Tuning an antibody against a bacterial response regulatory domain

The antibody covers a mixed surface on its target, a bacterial response regulatory domain-containing protein. One helix presents hydrophobic side chains beside glutamates, and a neighboring loop of lysine, proline and tyrosine leads into a strongly acidic stretch.

Target sequence: MESILIVDDDVNLCTVLKEELVEVGYNVEFVNNGIAVFDCLSRTPVDLILLDLKMPGMDGFEVLKELHDRKIKVKIIVLTAYADVKSAIDSAKMGASDFISKPYDFDELLITIRKVLQRDT

Starting antibody Fv: VH: QVQLVQSGAEVKKPGSSVKVSCKASGGTFSYYLYSWVRQAPGQGLEYLGEVIPNYGTTNYNKKFKGRVTITADKSTSTAYMELSSLRSEDTAVYYCARSFLLGSLILRSLTYWGQGTMVTVSS VL: DVVMTQSPLSLPVTLGQPASISCRSSQSLVDENGNLYLNWFQQRPGQSPRRLIYKGSLLSSGVPDRFSGSGSGTDFTLKISRVEAEDVGVYYCMQSLHFPPTFGQGTKLEIK

Computed backbone of the complex, before any changes:
């Protein structure tokens, strides 16, 4: 069963996403800051990270760069609130598997998760 | 599994009020947008308003001129729509619908719908 | 309020043939980030509406791929590549960028 880590500073959103994704059959945990990501990865295998780029006190770009620099083999879907073409291109070059622009709904997220998890295994 | 179960059909006289309930199951009630949409017999769809239970925030279609009140009860996972000063033109099926919230960004895509509640206004 | 105009309002179609429904908005439905706030719903006889398409072109879960949505700005199209008997019903477009969300008049699809 695939394991998903949600990285987003909005605890309420993370709670809702976790409940929805567990209901469709995933193992799901979340963290609310970038430091907690690497603590979590050291303790448990993760197949997919859902990474929000814009977080107060934590920069999703910094998390993405650190995952790349440490050569951590994990699939990453990047979430962005902006049609910022530069941000999307940069995240794709840094090993991001896909991206979703906000606002999105659960169907869009779920389709993208399934697509990414089915790649190159 | 998400379900939105609405209260039963009602027959009302002009000038009275009706309150329709929408009980949600599946997911965390407080973190969604609940919308009310109506459909008069043989007619199209019309948006009445919405509530976000976690914040108590509401928005109303001003066409109804303050006749609509939308509330939510977090303890029972139930949204309510009350329409006052009923007219025969308010005869319609009333639907609740749910949209996913993403923090402060709202798509209003009406992903899940209740079964509808027929409200008939006649003398 | 944003006015949504559908055409045709009545659409008789032969089984297995394509169908196309147009929807036009009085205002742009694209936000500053490029997201499109156009949705399509199907209402089968005696049933609640069911979302088919959101963000102009994304299929909802469980919707067959013979349905597709396209368009930009103010002009949108719902297509069914091969109409089946279960497609009978009324189709509505809805904009959700400008409050209140508003619907088109509906297009009744029937098998002739």
């Amino acid at each position: 069963m695939e394991s998903i880590l949600i990285v987003d500073d909005d605890v309420n959103l993370c709670t809702v996403l976790k409940e929805e994704l567990v209901e469709v059959g995933y193992n799901v945990e979340f963290v609310n800051n970038g430091i907690a990501v690497f603590d979590c990865l050291s303790r448990t295998p993760v197949d997919l990270i859902l990474l929000d780029l814009k977080m107060p006190g934590m920069d999703g770009f910094e998390v993405l760069k650190e995952l790349h620099d440490r050569k951590i083999k994990v699939k990453i879907i990047v979430l962005t609130a902006y049609a910022d073409v530069k941000s999307a291109i940069d995240s794709a070059k840094m090993g991001a598997s896909d991206f979703i622009s906000k606002p999105y709904d659960f169907d869009e997220l779920l389709i993208t998760i399934r697509k990414v998890l089915q790649r190159d295994t | 599994q998400v379900q939105l179960v609405q209260s039963g059909a009602e027959v009302k006289k002009p000038g009275s009020s009706v309150k329709v309930s929408c009980k949600a199951s599946g997911g965390t009630f407080s973190y969604y947008l609940y919308s009310w949409v109506r459909q008069a017999p043989g007619q199209g769809l019309e948006y009445l308003g919405e509530v976000i239970p976690n914040y108590g925030t509401t928005n109303y279609n001003k066409k109804f001129k303050g006749r609509v009140t939308i509330t939510a009860d977090k303890s029972t996972s139930t949204a309510y729509m009350e329409l006052s000063s009923l007219r025969s033109e308010d005869t319609a099926v009333y639907y609740c619908a749910r949209s996913f919230l993403l923090g402060s960004l709202i798509l209003r895509s009406l992903t899940y719908w209740g079964q509808g509640t027929m409200v008939t206004v006649s003398s | 309020d944003v006015v949504m105009t559908q055409s045709p309002l009545s659409l008789p179609v032969t089984l297995g043939q394509p169908a196309s429904i147009s929807c036009r908005s009085s205002q742009s439905l694209v936000d500053e980030n490029g997201n499109l706030y156009l949705n399509w719903f199907q209402q089968r006889p005696g049933q609640s509406p069911r979302r088919l398409i959101y963000k102009g072109s994304l299929l909802s879960s469980g919707v067959p791929d013979r349905f597709s949505g396209s368009g930009s700005g103010t002009d949108f199209t719902l297509k069914i590549s091969r109409v089946e008997a279960e497609d009978v019903g009324v189709y509505y477009c809805m904009q959700s960028l400008h409050f209140p969300p508003t619907f088109g008049q509906g297009t009744k699809l029937e098998i002739k």

All structures here are modeled, so every effect on binding is a prediction rather than a measurement. Residues are numbered sequentially along each chain, not by an antibody scheme. Each mutant is built on the baseline, the best design so far.

1. What do heavy-chain T28S and G103S do together? Heavy-chain T28 hydrogen-bonds to target E19, while G103 only grazes target D10. Predicted affinity is lower, and the baseline stays. The mutant has no reliable pose, so contacts cannot tell us which serine is responsible.

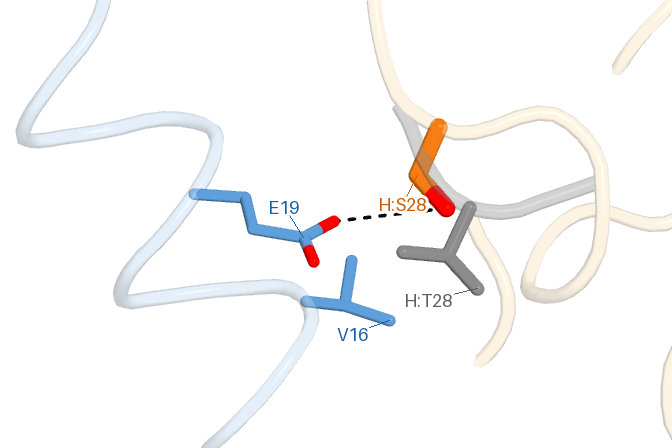
Heavy-chain T28S beside target V16 and E19, with the old side chain in gray, the new one in orange and target residues in blue. Only one of the repeated predictions is pictured each time, with dashes for its possible hydrogen bonds; some don't hold up in repeat predictions, and the text doesn't count them.

2. How does light-chain L58V fare, where the leucine rests against target E108? It gives much lower predicted affinity and is dropped. The binding geometry is uncertain, but the shorter valine may fail to reach the carbon stretch of that glutamate.

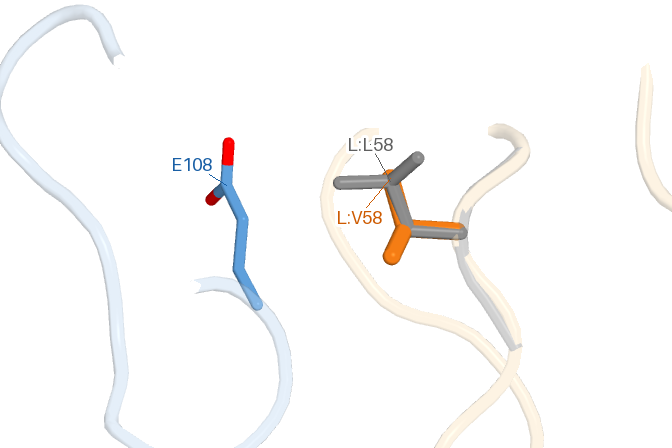
Light-chain L58V near target E108, overlaid on the baseline pose.

3. What happens with light-chain Y54R? This framework tyrosine lies against target D105 and E108 and hydrogen-bonds to the E108 backbone. Predicted affinity is far lower, so the tyrosine remains. No dependable complex emerges. Arginine might seem a natural partner for acids, but its long, charged side chain may sit poorly near light-chain R51 and K55, which already engage them.

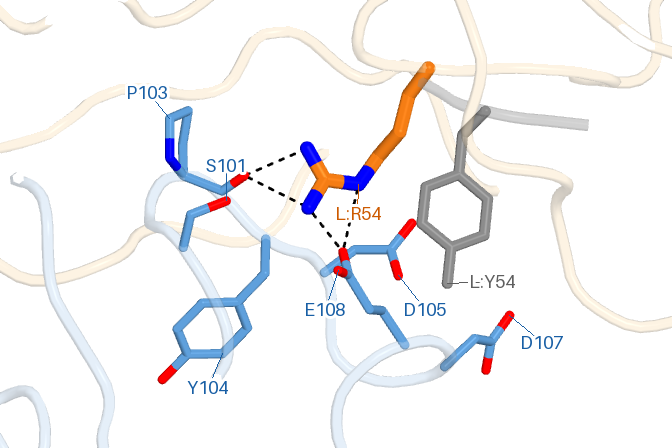
Light-chain Y54R with target S101, P103, Y104, D105, D107 and E108.

4. Does light-chain L59H matter, given that the leucine just brushes target I111? Predicted affinity is essentially unchanged, and the baseline is kept. The histidine makes no lasting target contact, which suggests a peripheral position. Elsewhere, heavy-chain Y55 gains a hydrogen bond to target N12 and light-chain N35 meets target P103, without net benefit.

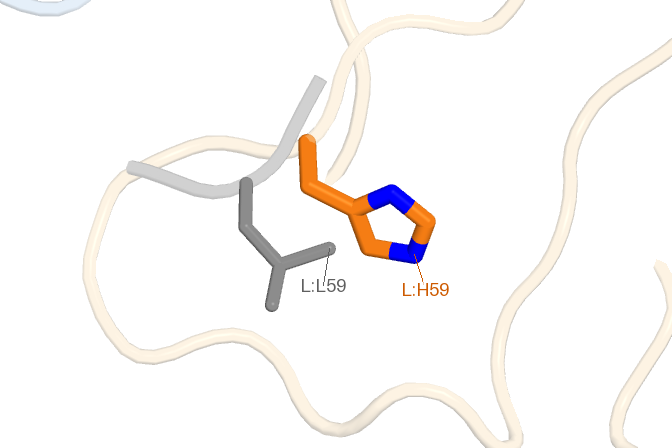
Light-chain L59H, with no target residue close enough to draw.

5. What comes of pairing heavy-chain L102W and L107P in CDR-H3? The first leucine contacts target L13, K102 and Y104, and the second lies along target P103, Y104 and D105. The pair is set aside with far lower predicted affinity. The mutant cannot be placed with confidence. Tryptophan could crowd the site or proline could distort the loop, and the two effects are not separated.

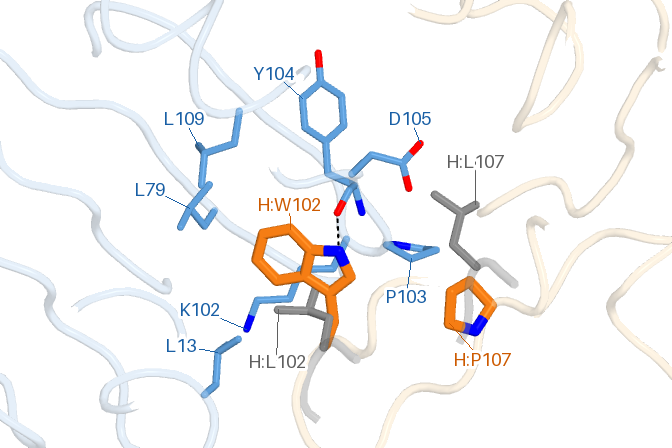
Heavy-chain L102W and L107P among target residues including L13, K102, P103, Y104 and D105.

6. How about heavy-chain L105F and L107R with light-chain N33I? The leucines touch target K102 and the P103 to D105 stretch, respectively, while the asparagine sits against target A81 and hydrogen-bonds to its backbone. Predicted affinity comes out much lower, and none is kept. With no trustworthy pose, disrupted packing and isoleucine's lack of a hydrogen-bonding side chain are only possible explanations.

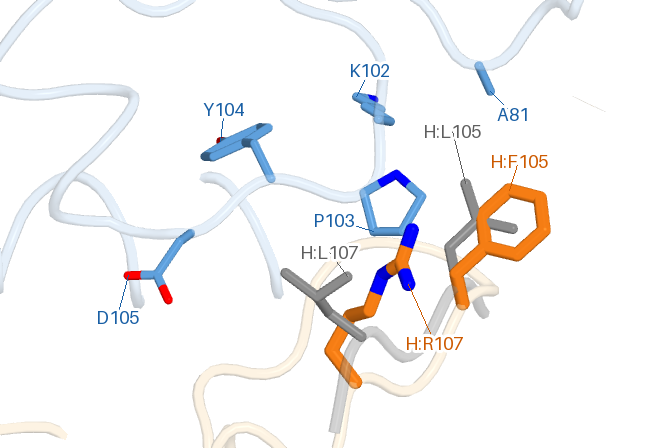
Heavy-chain L107R and L105F with target A81, K102, P103, Y104 and D105.

7. What is the effect of heavy-chain G27E with light-chain Y54P? The glycine skims target E20, and the tyrosine contacts target D105 and E108, including the E108 backbone. Predicted affinity is higher, and both mutations enter the baseline. The proline touches only target D105, and the glutamate finds no steady partner. Heavy-chain T28 gains packing against target E19, but heavy-chain F100 loses target D105, heavy-chain L102 loses target K102, and light-chain N35 loses its bond to target S101. These contacts do not explain the gain.

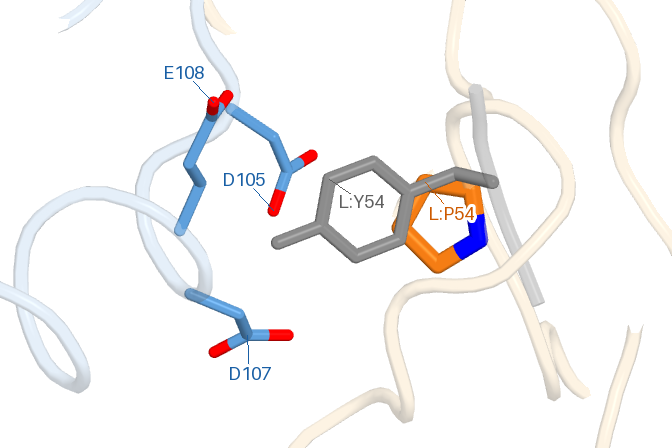
Light-chain Y54P beside target D105, D107 and E108.

8. What follows from heavy-chain N54D with light-chain N35H and H98E? Heavy-chain N54 grazes target N12. Light-chain N35 hydrogen-bonds to the target K102 backbone and leans on P103, while light-chain H98 has no consistent contact. The result is far lower predicted affinity, leaving the baseline in place. The pose is unresolved. Histidine may spoil the backbone bond, or the added negative charges may be unwelcome near an acidic target.

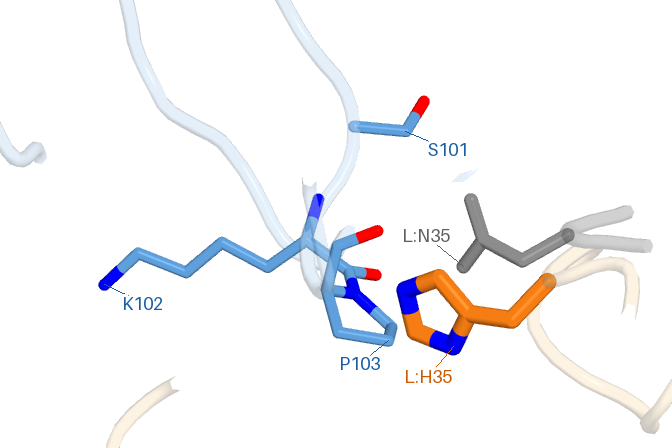
Light-chain N35H with target S101, K102 and P103, overlaid on the baseline pose.

9. What does heavy-chain Y31L do in CDR-H1, where the tyrosine lies on target N12 and V16? This mutant has higher predicted affinity and becomes the baseline. Leucine keeps those partners and adds target T15, while light-chain S60 gains a hydrogen bond to target D107. A compact aliphatic side chain probably fits this helix face better than a broad ring.

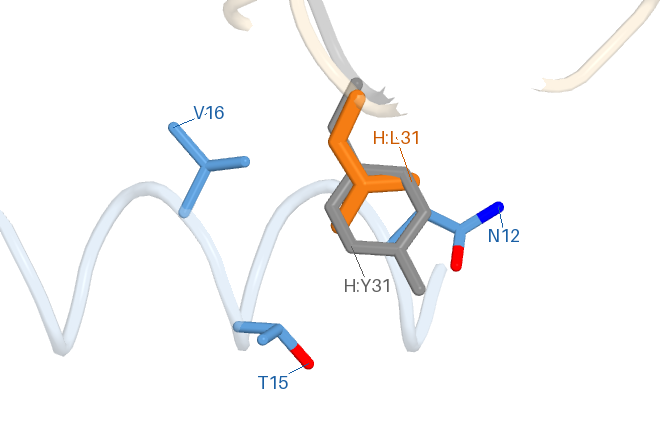
Heavy-chain Y31L against target N12, T15 and V16.

10. How does heavy-chain L102T fare alone? The leucine now contacts target L13 and Y104. Predicted affinity is much lower, so leucine stays. There is no reliable structure to inspect, but in this baseline the smaller, more polar threonine may leave the hydrophobic patch poorly covered.

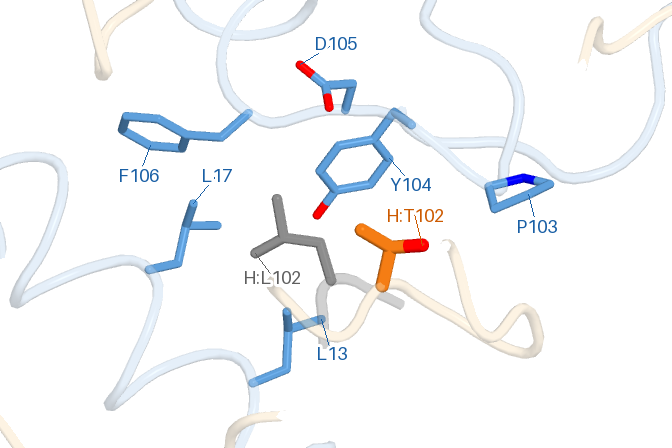
Heavy-chain L102T with target L13, L17 and P103 to F106, overlaid on the baseline pose.

11. What if heavy-chain L102T comes with the reversions heavy-chain L31Y and light-chain P54Y? Heavy-chain L102 touches target L13 and Y104, heavy-chain L31 covers target N12, T15 and V16, and the proline meets target D105. Far lower predicted affinity rules out the combination. No convincing pose is found, though shrinking one leucine while undoing the favorable one at heavy-chain 31 plausibly weakens packing on the helix.

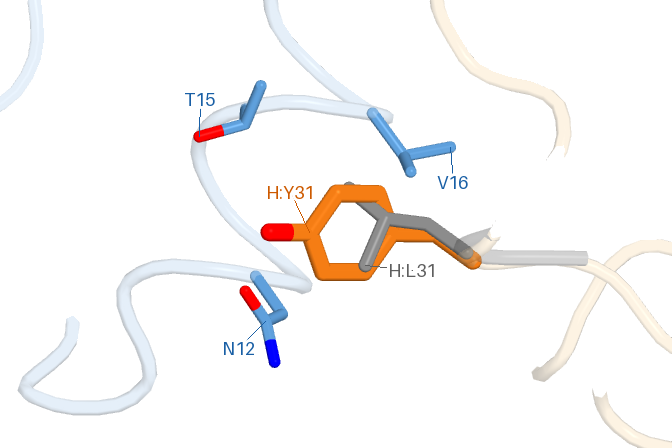
Heavy-chain L31Y with target N12, T15 and V16, overlaid on the baseline pose.

12. Where do light-chain N35L, P54Y and S60A lead? The asparagine bonds to the target K102 backbone and touches P103, the proline rests on target D105, and the serine hydrogen-bonds to target D107. Predicted affinity is lower, and the baseline holds. Leucine retains target P103, tyrosine meets target E108, and alanine scarcely reaches target D107. Heavy-chain T28 adds target V16, and heavy-chain F100 adds target L13 and Y104. The lost hydrogen bonds may outweigh this packing, though no single mutation can be blamed.

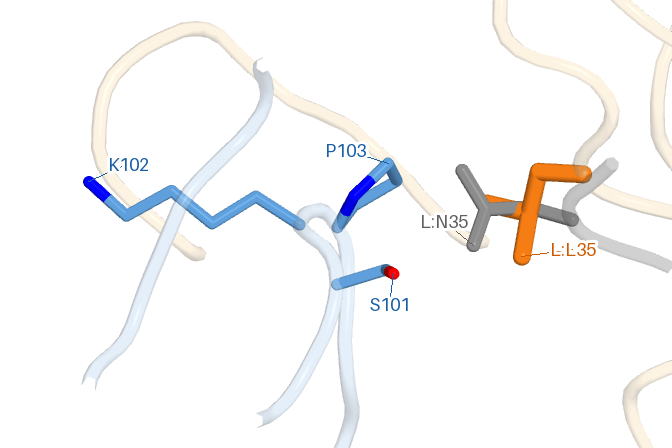
Light-chain N35L beside target S101, K102 and P103.

13. What about heavy-chain Y32N and L102F? The tyrosine lies on target V16 and hydrogen-bonds to E20, and the leucine contacts target L13 and Y104. With lower predicted affinity, this mutant is not carried forward. Phenylalanine keeps the leucine's partners, but asparagine loses target E20 and only brushes V16. Heavy-chain E27 and T28 gain contacts with target E19 and V16, respectively, while light-chain K55 loses packing on target E108. Removing the tyrosine is a plausible cause, although it is not tested alone.

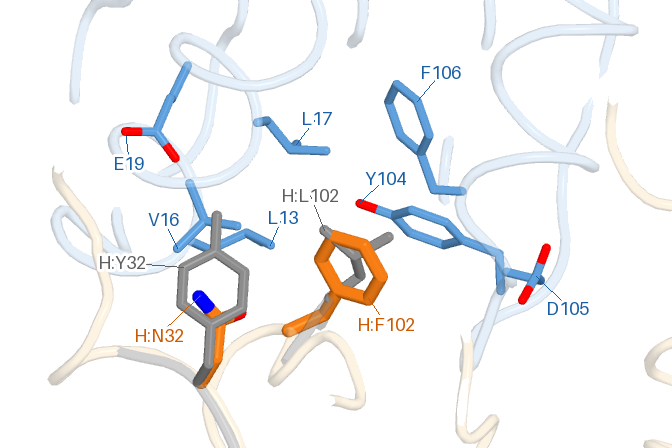
Heavy-chain L102F and Y32N among target residues including L13, V16, L17 and Y104.

14. How do heavy-chain L31R and N54Q combine with light-chain N35D? The leucine covers target N12, T15 and V16, heavy-chain N54 grazes target N12, and light-chain N35 engages the target K102 backbone and P103. Predicted affinity is far lower, and all three are discarded. The mutant's placement is uncertain. Arginine may suit the helix face poorly, and aspartate lacks asparagine's hydrogen-bond donor.

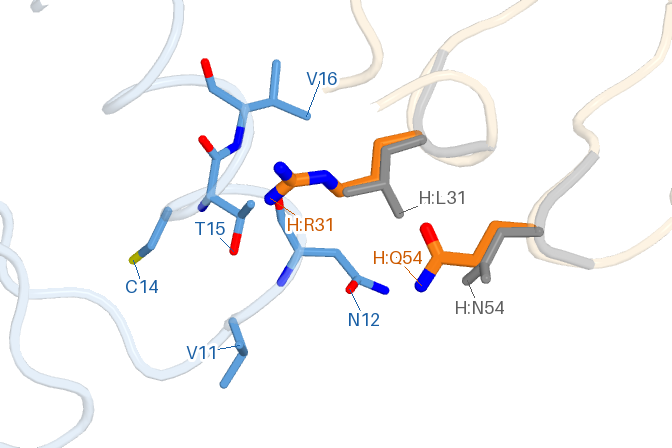
Heavy-chain L31R and N54Q near target V11, N12, C14, T15 and V16, overlaid on the baseline pose.

15. What if heavy-chain L102T accompanies the reversions heavy-chain E27G and light-chain P54Y? The leucine contacts target L13 and Y104, the glutamate skims target E19, and the proline touches target D105. Predicted affinity is much higher, making this the new baseline. Threonine keeps target Y104, while heavy-chain F100 spreads onto target L13 and Y104. The restored tyrosine lies across target D105, D107 and E108 and bonds to the E108 backbone. Heavy-chain T28 trades packing on target E19 for a bond from its own backbone, while heavy-chain Q1 and light-chain S60 lose bonds to target E23 and D107. Heavy-chain F100 may cover what threonine leaves open. Mutants 10 and 11 carry the same threonine, so context seems decisive: both have heavy-chain E27 near target acids, but each also differs from this mutant at another position.

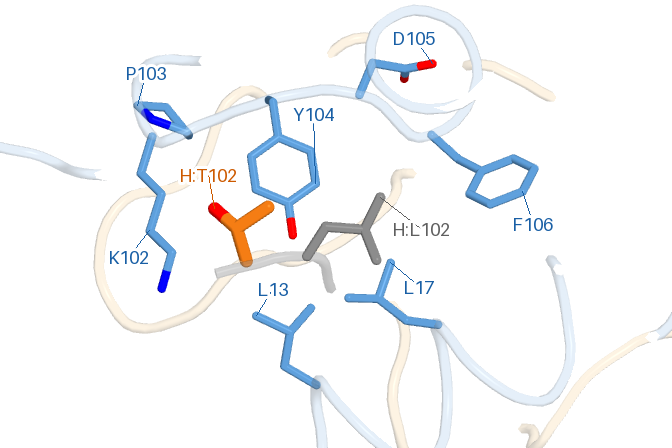
Heavy-chain L102T with target L13, L17 and K102 to F106.

Mutant 15 is the best design overall, with far higher predicted affinity than the start and a confidently modeled interface. After the reversions, its only net mutations are heavy-chain Y31L and L102T.

Final antibody Fv: VH: QVQLVQSGAEVKKPGSSVKVSCKASGGTFSLYLYSWVRQAPGQGLEYLGEVIPNYGTTNYNKKFKGRVTITADKSTSTAYMELSSLRSEDTAVYYCARSFLTGSLILRSLTYWGQGTMVTVSS VL: DVVMTQSPLSLPVTLGQPASISCRSSQSLVDENGNLYLNWFQQRPGQSPRRLIYKGSLLSSGVPDRFSGSGSGTDFTLKISRVEAEDVGVYYCMQSLHFPPTFGQGTKLEIK

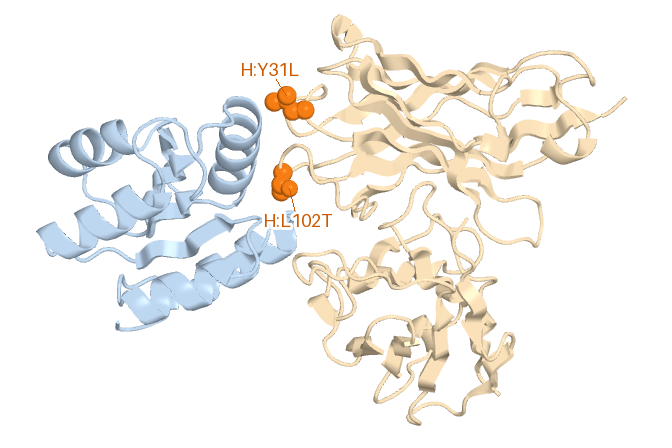
The final complex, with the target in pale blue, the antibody in pale orange and side chains that differ from the start as orange spheres.

On the target's helix, the predictions favor hydrophobic cover edged with polar partners. Heavy-chain L31 lies on target N12, T15 and V16, and the ring of heavy-chain F100 bridges target L13, V16 and L17 to Y104, D105 and F106. Hydroxyls at heavy-chain T28 and Y32 bond to target E19 and E20, and heavy-chain R98 adds a salt bridge to target E20.

Along the target's loops, they favor heavy-chain L105 and L107 and light-chain Y37 around target P103, with light-chain N33, N35 and K55 hydrogen-bonding to the target backbone. Target D105, D107 and E108 are met by positive charges at light-chain R51 and K55, packing from light-chain Y54 and L58, and hydroxyls at heavy-chain S109 and T111.

The predictions argue against valine at light-chain 58 and arginine at light-chain 54. Less directly, they disfavor replacing heavy-chain Y32, heavy-chain L107 or light-chain N35, each changed only in combinations. Threonine at heavy-chain 102 is favored here only alongside heavy-chain G27 and L31 and light-chain Y54, so those residues are best kept together.